# Shaping a minibinder for a bacterial DUF86 protein

The starting design is a helical minibinder of 63 residues, set against a mostly helical face of a bacterial DUF86 domain-containing protein.

Target sequence: MVDKEVIESLCISIRGSLKELSDAQDIDWNKFVKDNRSRRFVERLLQIAIEAMIDIGHHIISDEGFREPQSYRDVFKVLTENGILSEDDLPKYEKIASFRNILVHHYEKIDDSIVYGIFKNNLKDLEEYVAYILSWLEKRVTR

Starting binder: MSREELKKIGRELVKLAKEVMGEEAEEYFKLSVDYAEGWPNDEDLEEALEGLAEIIREEAKKQ

Folding the sequences together gives this model.
């Protein structure tokens, strides 16, 4: 039995982080590279949002009794196998898991260009995940 | 520069990253290029490729 309140709380957290990132789009490339505070702000909020996405996946997988994932990438694959995420979008979420590894491993020169670009261009991908999860929860409530 | 020319540069940077920096760097460069090639703005793609090229140049010049 999935705990609806826990999943909804994590979704609210993700959307809160995404709103803060969207409100901070005045951080341009020059500021991102030169201002450690701005860079850490963006990096931390992205990391928090992605980890909440993975946490949601783990909660659903455990409570539904799906197969045990072997990695963060595999969390999204298990959700896709069970019809929660679209197969067409699975590569996008697998890339998000790989991106989380960049944030954790501190490849400083490699991290800057991809982190900034995701901040500028890819926040919608994280919002789409929340939409998948909430749609799945809604269907379970009515069934 | 055309989007096709930028994509060709991305493939060359991934190849060079493997040669100069090894297989772990190749994986991160592939991820970076794959993301940037999906972005709608060519200037963003160009900036990402320039940053990646600079990383390779710095590694190749180590003394």
């Amino acid at each position: 039995m999935v705990d609806k309140e826990v999943i909804e709380s994590l979704c609210i957290s993700i959307r809160g982080s995404l709103k803060e990132l969207s409100d901070a789009q005045d951080i341009d490339w020059n500021k991102f590279v030169k201002d450690n505070r701005s860079r850490r702000f963006v990096e931390r909020l992205l990391q928090i949002a992605i980890e909440a996405m993975i946490d949601i996946g783990h909660h659903i997988i455990s409570d539904e009794g799906f197969r045990e994932p072997q990695s963060y990438r595999d969390v999204f694959k298990v959700l896709t196998e069970n019809g929660i995420l679209s197969e067409d979008d699975l590569p996008k979420y697998e890339k998000i898991a790989s991106f989380r590894n960049i944030l954790v491993h501190h490849y400083e020169k490699i991290d800057d260009s991809i982190v900034y670009g995701i901040f500028k261009n890819n926040l919608k991908d994280l919002e789409e995940y929340v939409a998948y999860i909430l749609s799945w929860l809604e269907k379970r409530v009515t069934r | 520069m055309s989007r096709e020319e930028l994509k060709k540069i991305g493939r060359e940077l991934v190849k060079l990253a493997k040669e100069v920096m090894g297989e772990e760097a190749e994986e991160y460069f592939k991820l970076s290029v794959d993301y940037a090639e999906g972005w709608p703005n060519d200037e963003d793609l160009e900036e990402a490729l320039e940053g990646l090229a600079e990383i390779i140049r710095e590694e190749a010049k180590k003394q």

The binder's second helix makes most of the contacts. Its Y28 lies against target I102 and Y107, L31 and Y35 meet the surface around target K95, S32 touches target I114, and D34 forms a salt bridge with K95. Binder W39, in the following loop, reaches target G117, N121 and N122. From the third helix, D44 hydrogen-bonds to target N121, and I55 rests against target K109 and I110.

All structures and outcomes here are computed, and none has been tested by experiment. Each round makes one change to the current lead, the best design so far, and is compared with it.

## Round 1: W39F

Binder W39 touches target G117 and N121 and hydrogen-bonds to N122. What does a smaller, wholly nonpolar ring do here?

Predicted binding is improved, and W39F is carried forward. The binder shifts, placing F39 against target W29, S113 and Y116, while binder L31 gains target I114 and D44 meets target W29. Phenylalanine probably suits this aromatic patch, though the wider rearrangement may also contribute.

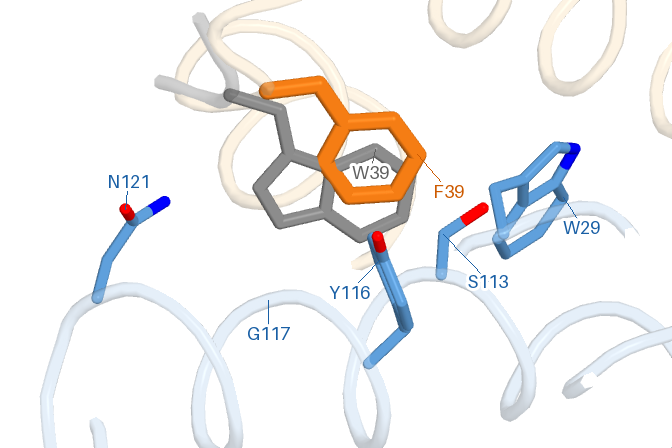
W39F with the old binder laid onto the new pose, showing the old side chain in gray, the new in orange, and target W29, S113, Y116, G117 and N121 in blue. Only one of the repeated predictions is pictured each time, with dashes for its possible hydrogen bonds; only those that persist from model to model count as bonds in the text.

## Round 2: D44N

Binder D44 now rests against target W29. What happens when its acid becomes a neutral amide?

The design ranks lower, so D44 stays. N44 touches the same tryptophan, and the contacts leave the loss unexplained.

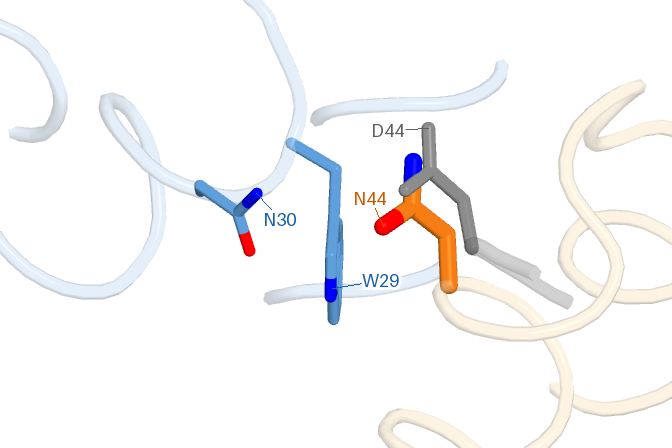
D44N beside target W29 and N30.

## Round 3: Y35E

Binder Y35 lies among target K95, I114, G117 and I118. How does glutamate fare near that lysine?

The change is predicted to weaken binding severely and is dropped. No reliable bound arrangement emerges. The site is largely nonpolar, and any attraction to K95 probably cannot replace a well-fitted ring.

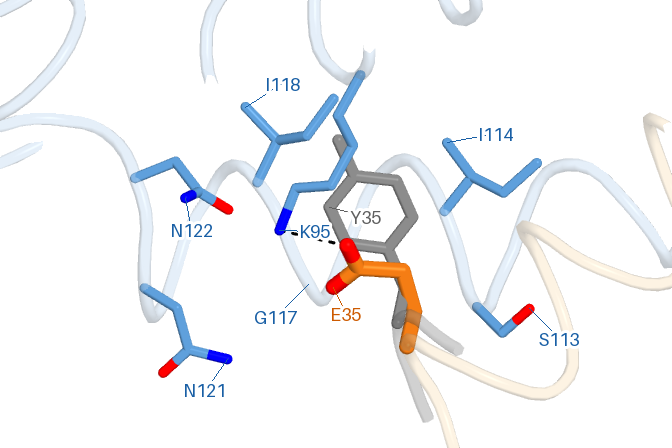
Y35E with target K95, I114, G117 and I118.

## Round 4: A48Y

Binder A48 touches target W29. What comes of putting a tyrosine beside that ring?

It is expected to hurt, and alanine is kept. Y48 reaches target S113 as well as W29, and hydrogen bonds form elsewhere, but binder E47 loses its bond to W29. The bulk may disturb the fit around the tryptophan, outweighing the added contacts.

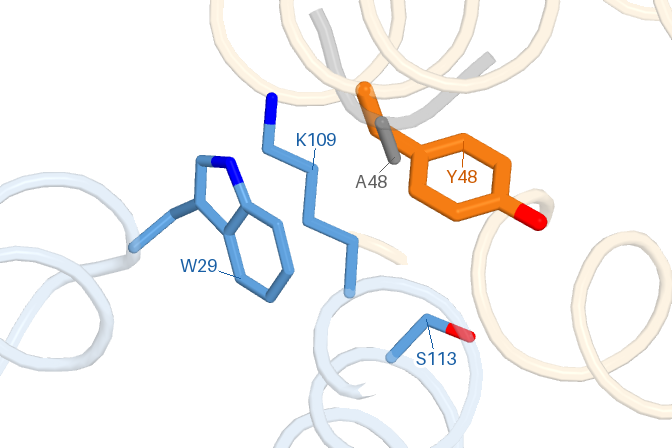
A48Y near target W29, K109 and S113.

## Round 5: Y28M

In the current lead, binder Y28 contacts target I102, H106 and I110, with a hydrogen bond to H106. How does methionine compare?

The modelled interaction gets much stronger, and Y28M joins the lead. M28 gives up H106 but keeps both isoleucines. Elsewhere, binder F39 gains target G117, and binder E59 hydrogen-bonds to target Y107. A flexible nonpolar chain plausibly settles between the branched isoleucines more easily than a rigid ring.

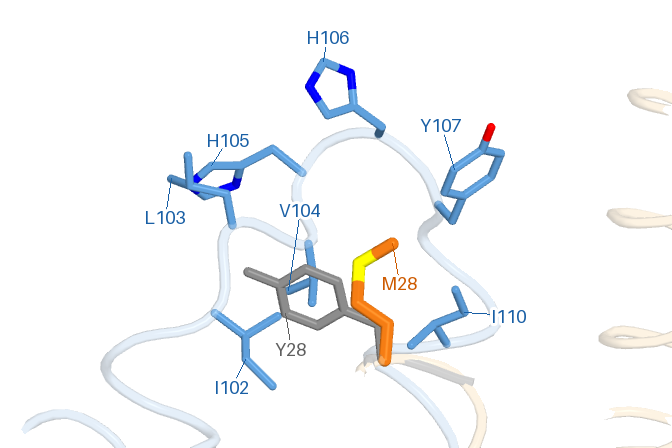
Y28M among target I102, H106, Y107 and I110.

## Round 6: E50K

Binder E50, on the third helix, has no lasting contact with the target. Does reversing its charge matter?

Predicted binding is sharply reduced, so E50 remains. K50 makes no consistent contact either, which leaves no direct explanation. Altered electrostatics, within the binder or toward the target, is one possibility.

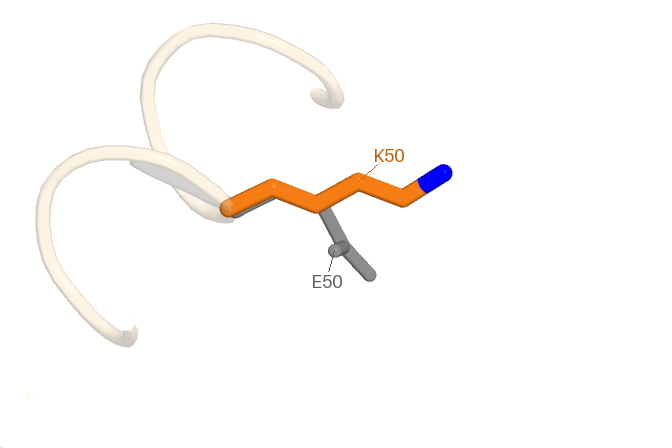
E50K, with no target residue close enough to be drawn.

## Round 7: L52I

Binder L52 sits against target I110. What follows from swapping it for its isomer?

The modelled interaction gets weaker, and leucine stays. I52 still touches I110, so the contacts reveal little. Isoleucine branches closer to the backbone, which may suit the helix or this space less well.

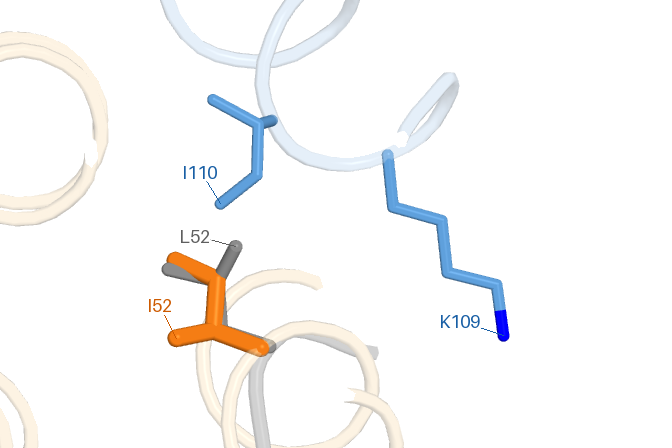
L52I next to target K109 and I110.

## Round 8: S32A

Binder S32 touches target I110 and I114 and hydrogen-bonds to the backbone of I110. What is the effect of removing its hydroxyl?

This is predicted to strengthen binding, and S32A enters the lead. A32 keeps both isoleucines, while binder Y35 trades target G117 for N122 and binder P40 meets target K120. Alanine favors helices and matches these nonpolar neighbors, which probably outweighs the lost hydrogen bond.

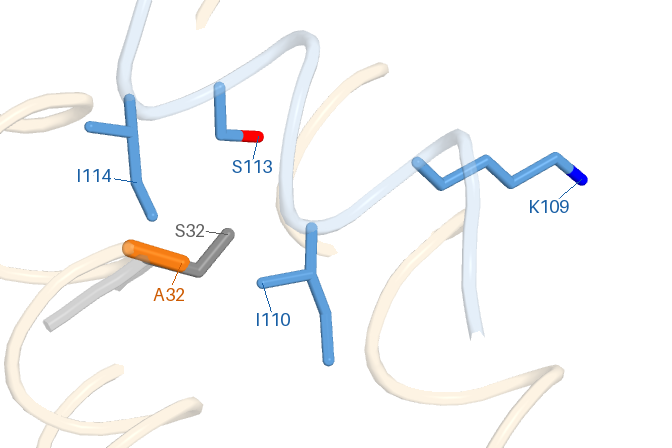
S32A with target K109, I110, S113 and I114.

## Round 9: G38R

Binder G38, late in the second helix, only grazes target N121. What does a long, positive side chain do there?

The design ranks far lower and is set aside. Residue 38 gains a backbone hydrogen bond to N121, but the arginine comes close to the positive target K95. Repulsion is a likely cause, and the turn into the loop may also need glycine's flexibility.

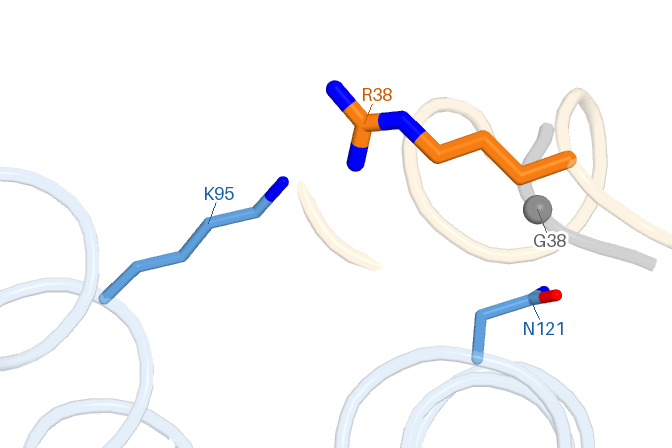
G38R near target K95 and N121.

## Round 10: A36Y

Binder A36 makes only glancing contact with target S113. How does the interface respond to a tyrosine here?

Predicted binding falls steeply, so A36 is retained. The binder has no dependable placement on the target. There is probably too little room for a ring between the helices.

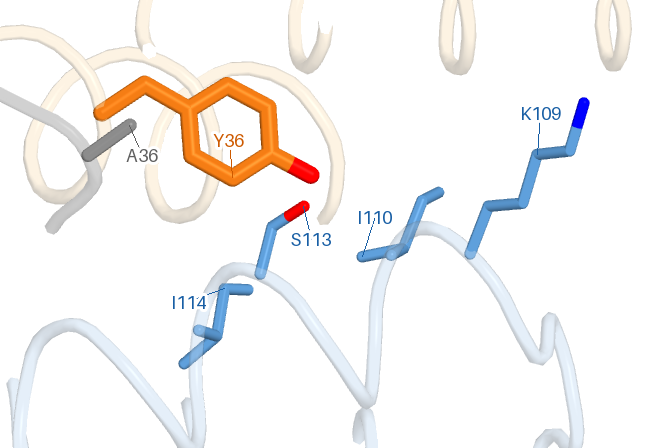
A36Y with target K109, I110, S113 and I114.

## Round 11: F39M

Binder F39 contacts target W29, S113, Y116 and G117. Can methionine take its place?

The modelled interaction is much weaker, and F39 stays. The complex cannot be modelled with confidence. Nonpolar character alone seems insufficient, perhaps because the target's aromatic residues need a flat ring against them.

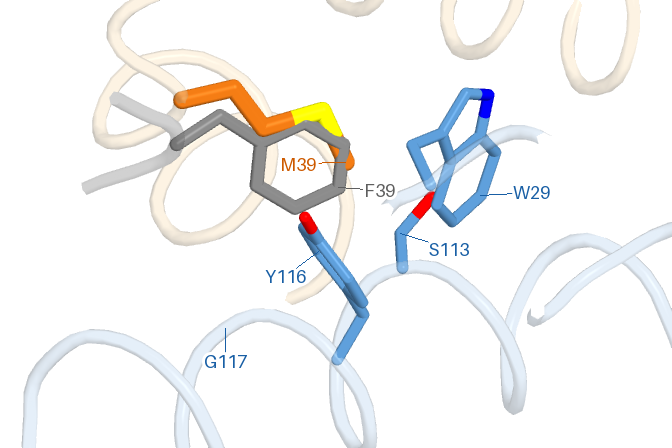
F39M with target W29, S113, Y116 and G117.

## Round 12: F39E

The same F39 sits by target W29 and Y116. What about an acidic side chain?

This is expected to hurt badly, leaving the lead as it was. Again no trustworthy pose appears. Glutamate removes the ring and probably brings an unpaired charge into an uncharged patch.

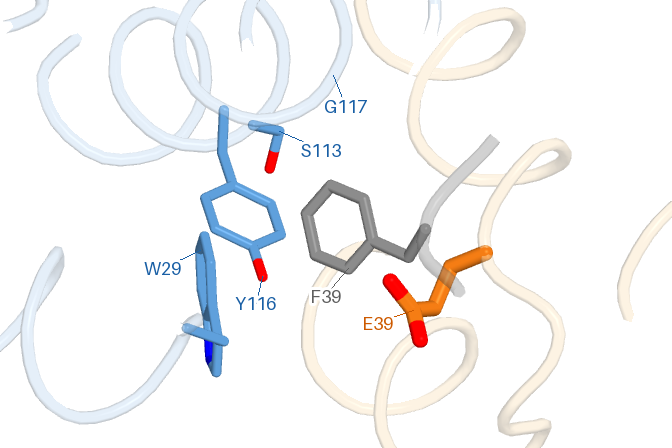
F39E with target W29, S113, Y116 and G117.

## Round 13: L31E

Binder L31 touches target K95, S98, F99 and I114. How does glutamate do in this mixed setting?

Predicted binding is reduced, and leucine is kept. E31 hydrogen-bonds to S98 and still touches I114, but loses K95 and F99 and forms no salt bridge. The new bond apparently does not repay the loss of nonpolar packing.

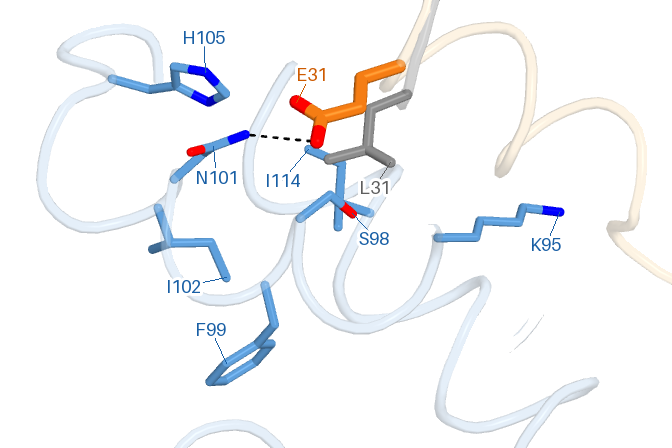
L31E with target K95, S98, F99 and I114.

## Round 14: I55A

Binder I55 lies against target Y107 and I110. What happens when it is trimmed to alanine?

The design ranks much lower, so I55 remains. A55 loses both partners and touches target K109 instead. A methyl group is probably too short to cover this nonpolar patch.

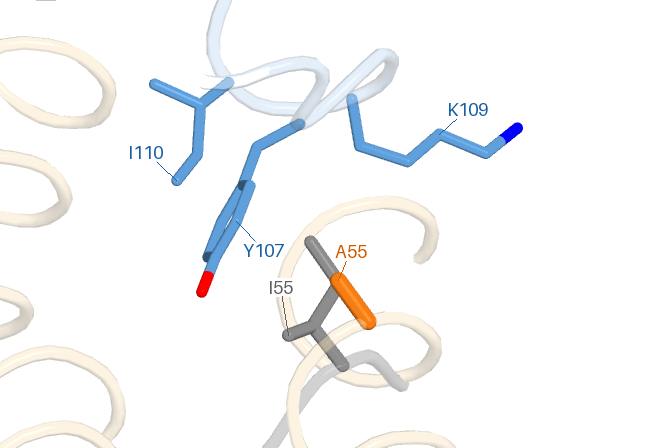
I55A near target Y107, K109 and I110.

## Round 15: L52G

Binder L52 also rests against target I110. What if its side chain is removed entirely?

The change is predicted to weaken binding greatly and is not kept. G52 hardly reaches I110, and binder E59 loses its hydrogen bond to target Y107. Glycine likely leaves a gap and loosens the helix. Together with L52I, this suggests that leucine's size and shape both count.

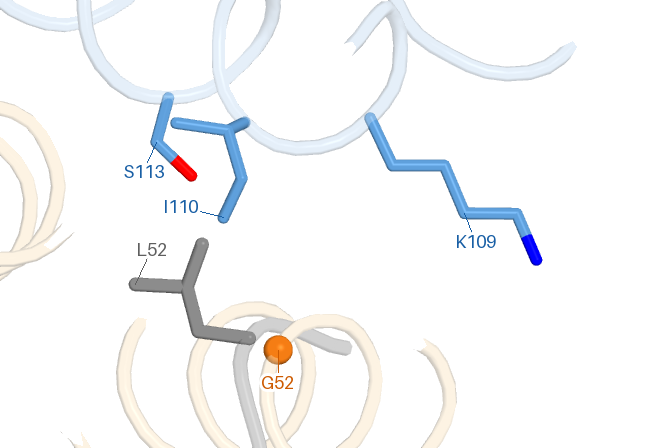
L52G with target K109, I110 and S113.

## Round 16: F39Y

Binder F39 occupies the site formed by target W29, S113, Y116 and G117. What does adding a hydroxyl to its ring do?

The modelled interaction weakens, and phenylalanine stays. Y39 keeps those neighbors and hydrogen-bonds to the backbone of S113, while binder P40 loses target K120. Accommodating the hydroxyl may nudge the loop out of place. The loss is milder than with methionine or glutamate, consistent with a preference for a compact, nonpolar ring.

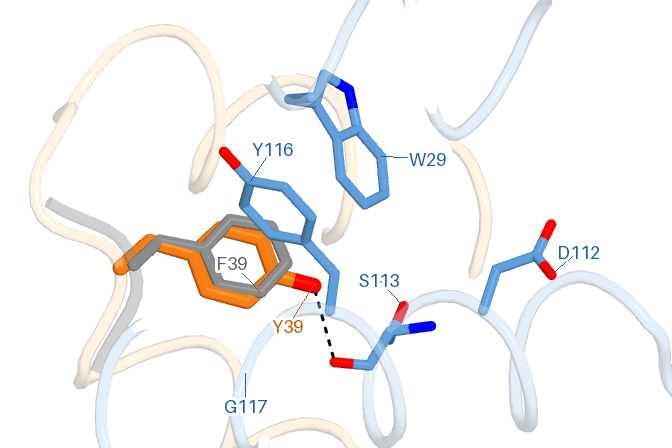
F39Y with target W29, S113, Y116 and G117.

## Round 17: Y35W

Binder Y35 contacts target K95, I114, I118 and N122. How does a larger aromatic compare?

It ranks far lower, and Y35 is retained. W35 keeps these partners and adds G117, but its binder neighbors lose contacts: L31 with target K95, A32 with I114, and P40 with K120. The wider ring may prop the interface open. Since glutamate also fares poorly, the site seems to need a ring of about tyrosine's size.

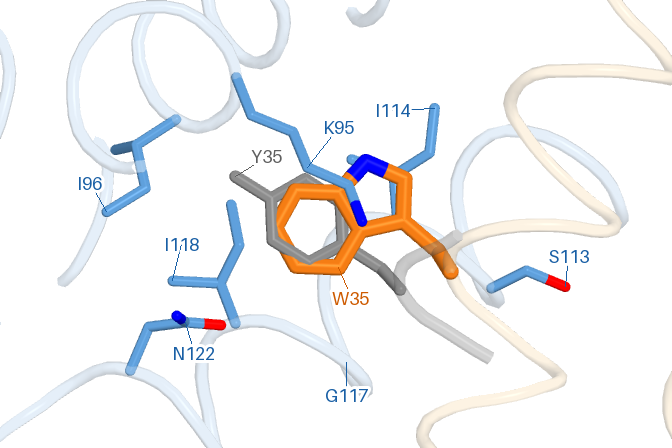
Y35W among target K95, I114, G117, I118 and N122.

## Round 18: L31M

Binder L31 meets target K95, S98, F99 and I114. What does a similarly sized, unbranched chain do?

Predicted binding is essentially unchanged, so the lead keeps leucine. M31 holds S98 and I114 and exchanges K95 and F99 for I102. Unlike glutamate, it preserves nonpolar bulk, which seems to matter more here than exact shape.

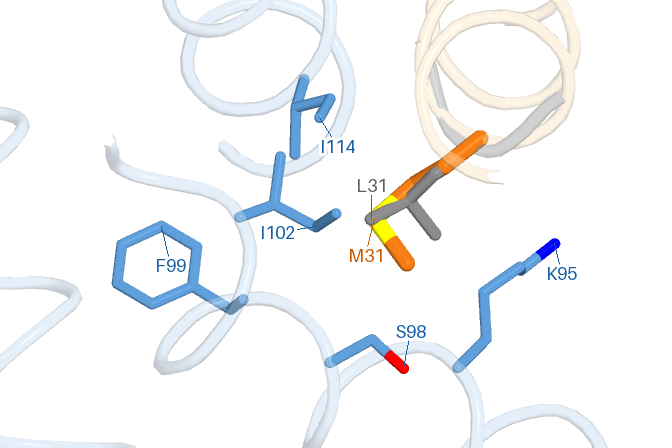
L31M with target K95, S98, F99, I102 and I114.

## The resulting design

The best design combines W39F+Y28M+S32A. It ranks far higher than the start, and its interface is predicted with confidence.

Final binder: MSREELKKIGRELVKLAKEVMGEEAEEMFKLAVDYAEGFPNDEDLEEALEGLAEIIREEAKKQ

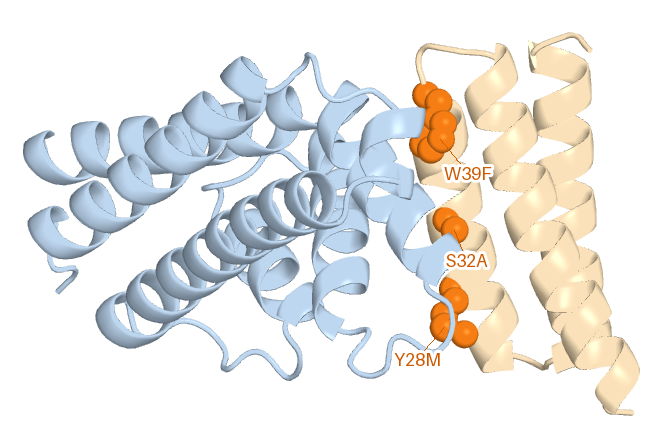
The whole final complex, with the target in pale blue, the binder in pale orange, and side chains that differ from the start as orange spheres.

## What this target wants

The predictions favor closely fitted nonpolar side chains along the target's isoleucines. On the binder's second helix, that means flexible methionine at 28 against target I102 and I110, leucine or methionine at 31 by S98 and I114, and small alanine at 32 against I110 and I114. On the third helix, L52 covers target I110, while I55 spans I110 and Y107.

Two binder rings appear central: tyrosine at 35, between target K95, I114 and I118, and phenylalanine at 39, beside target W29 and Y116. Every alternative tried at these positions ranks lower, including other aromatics.

The predictions also favor keeping binder A36, G38 and A48 small, and retaining the acids D44 and E50, although the contacts do not explain the value of those charges. They argue against glutamate at 31, 35 or 39, arginine near target K95, and trimming 52 or 55. An extra hydrogen bond is a poor guide on this surface, where the preferred side chain is often the one that gives up a bond and offers a nonpolar fit.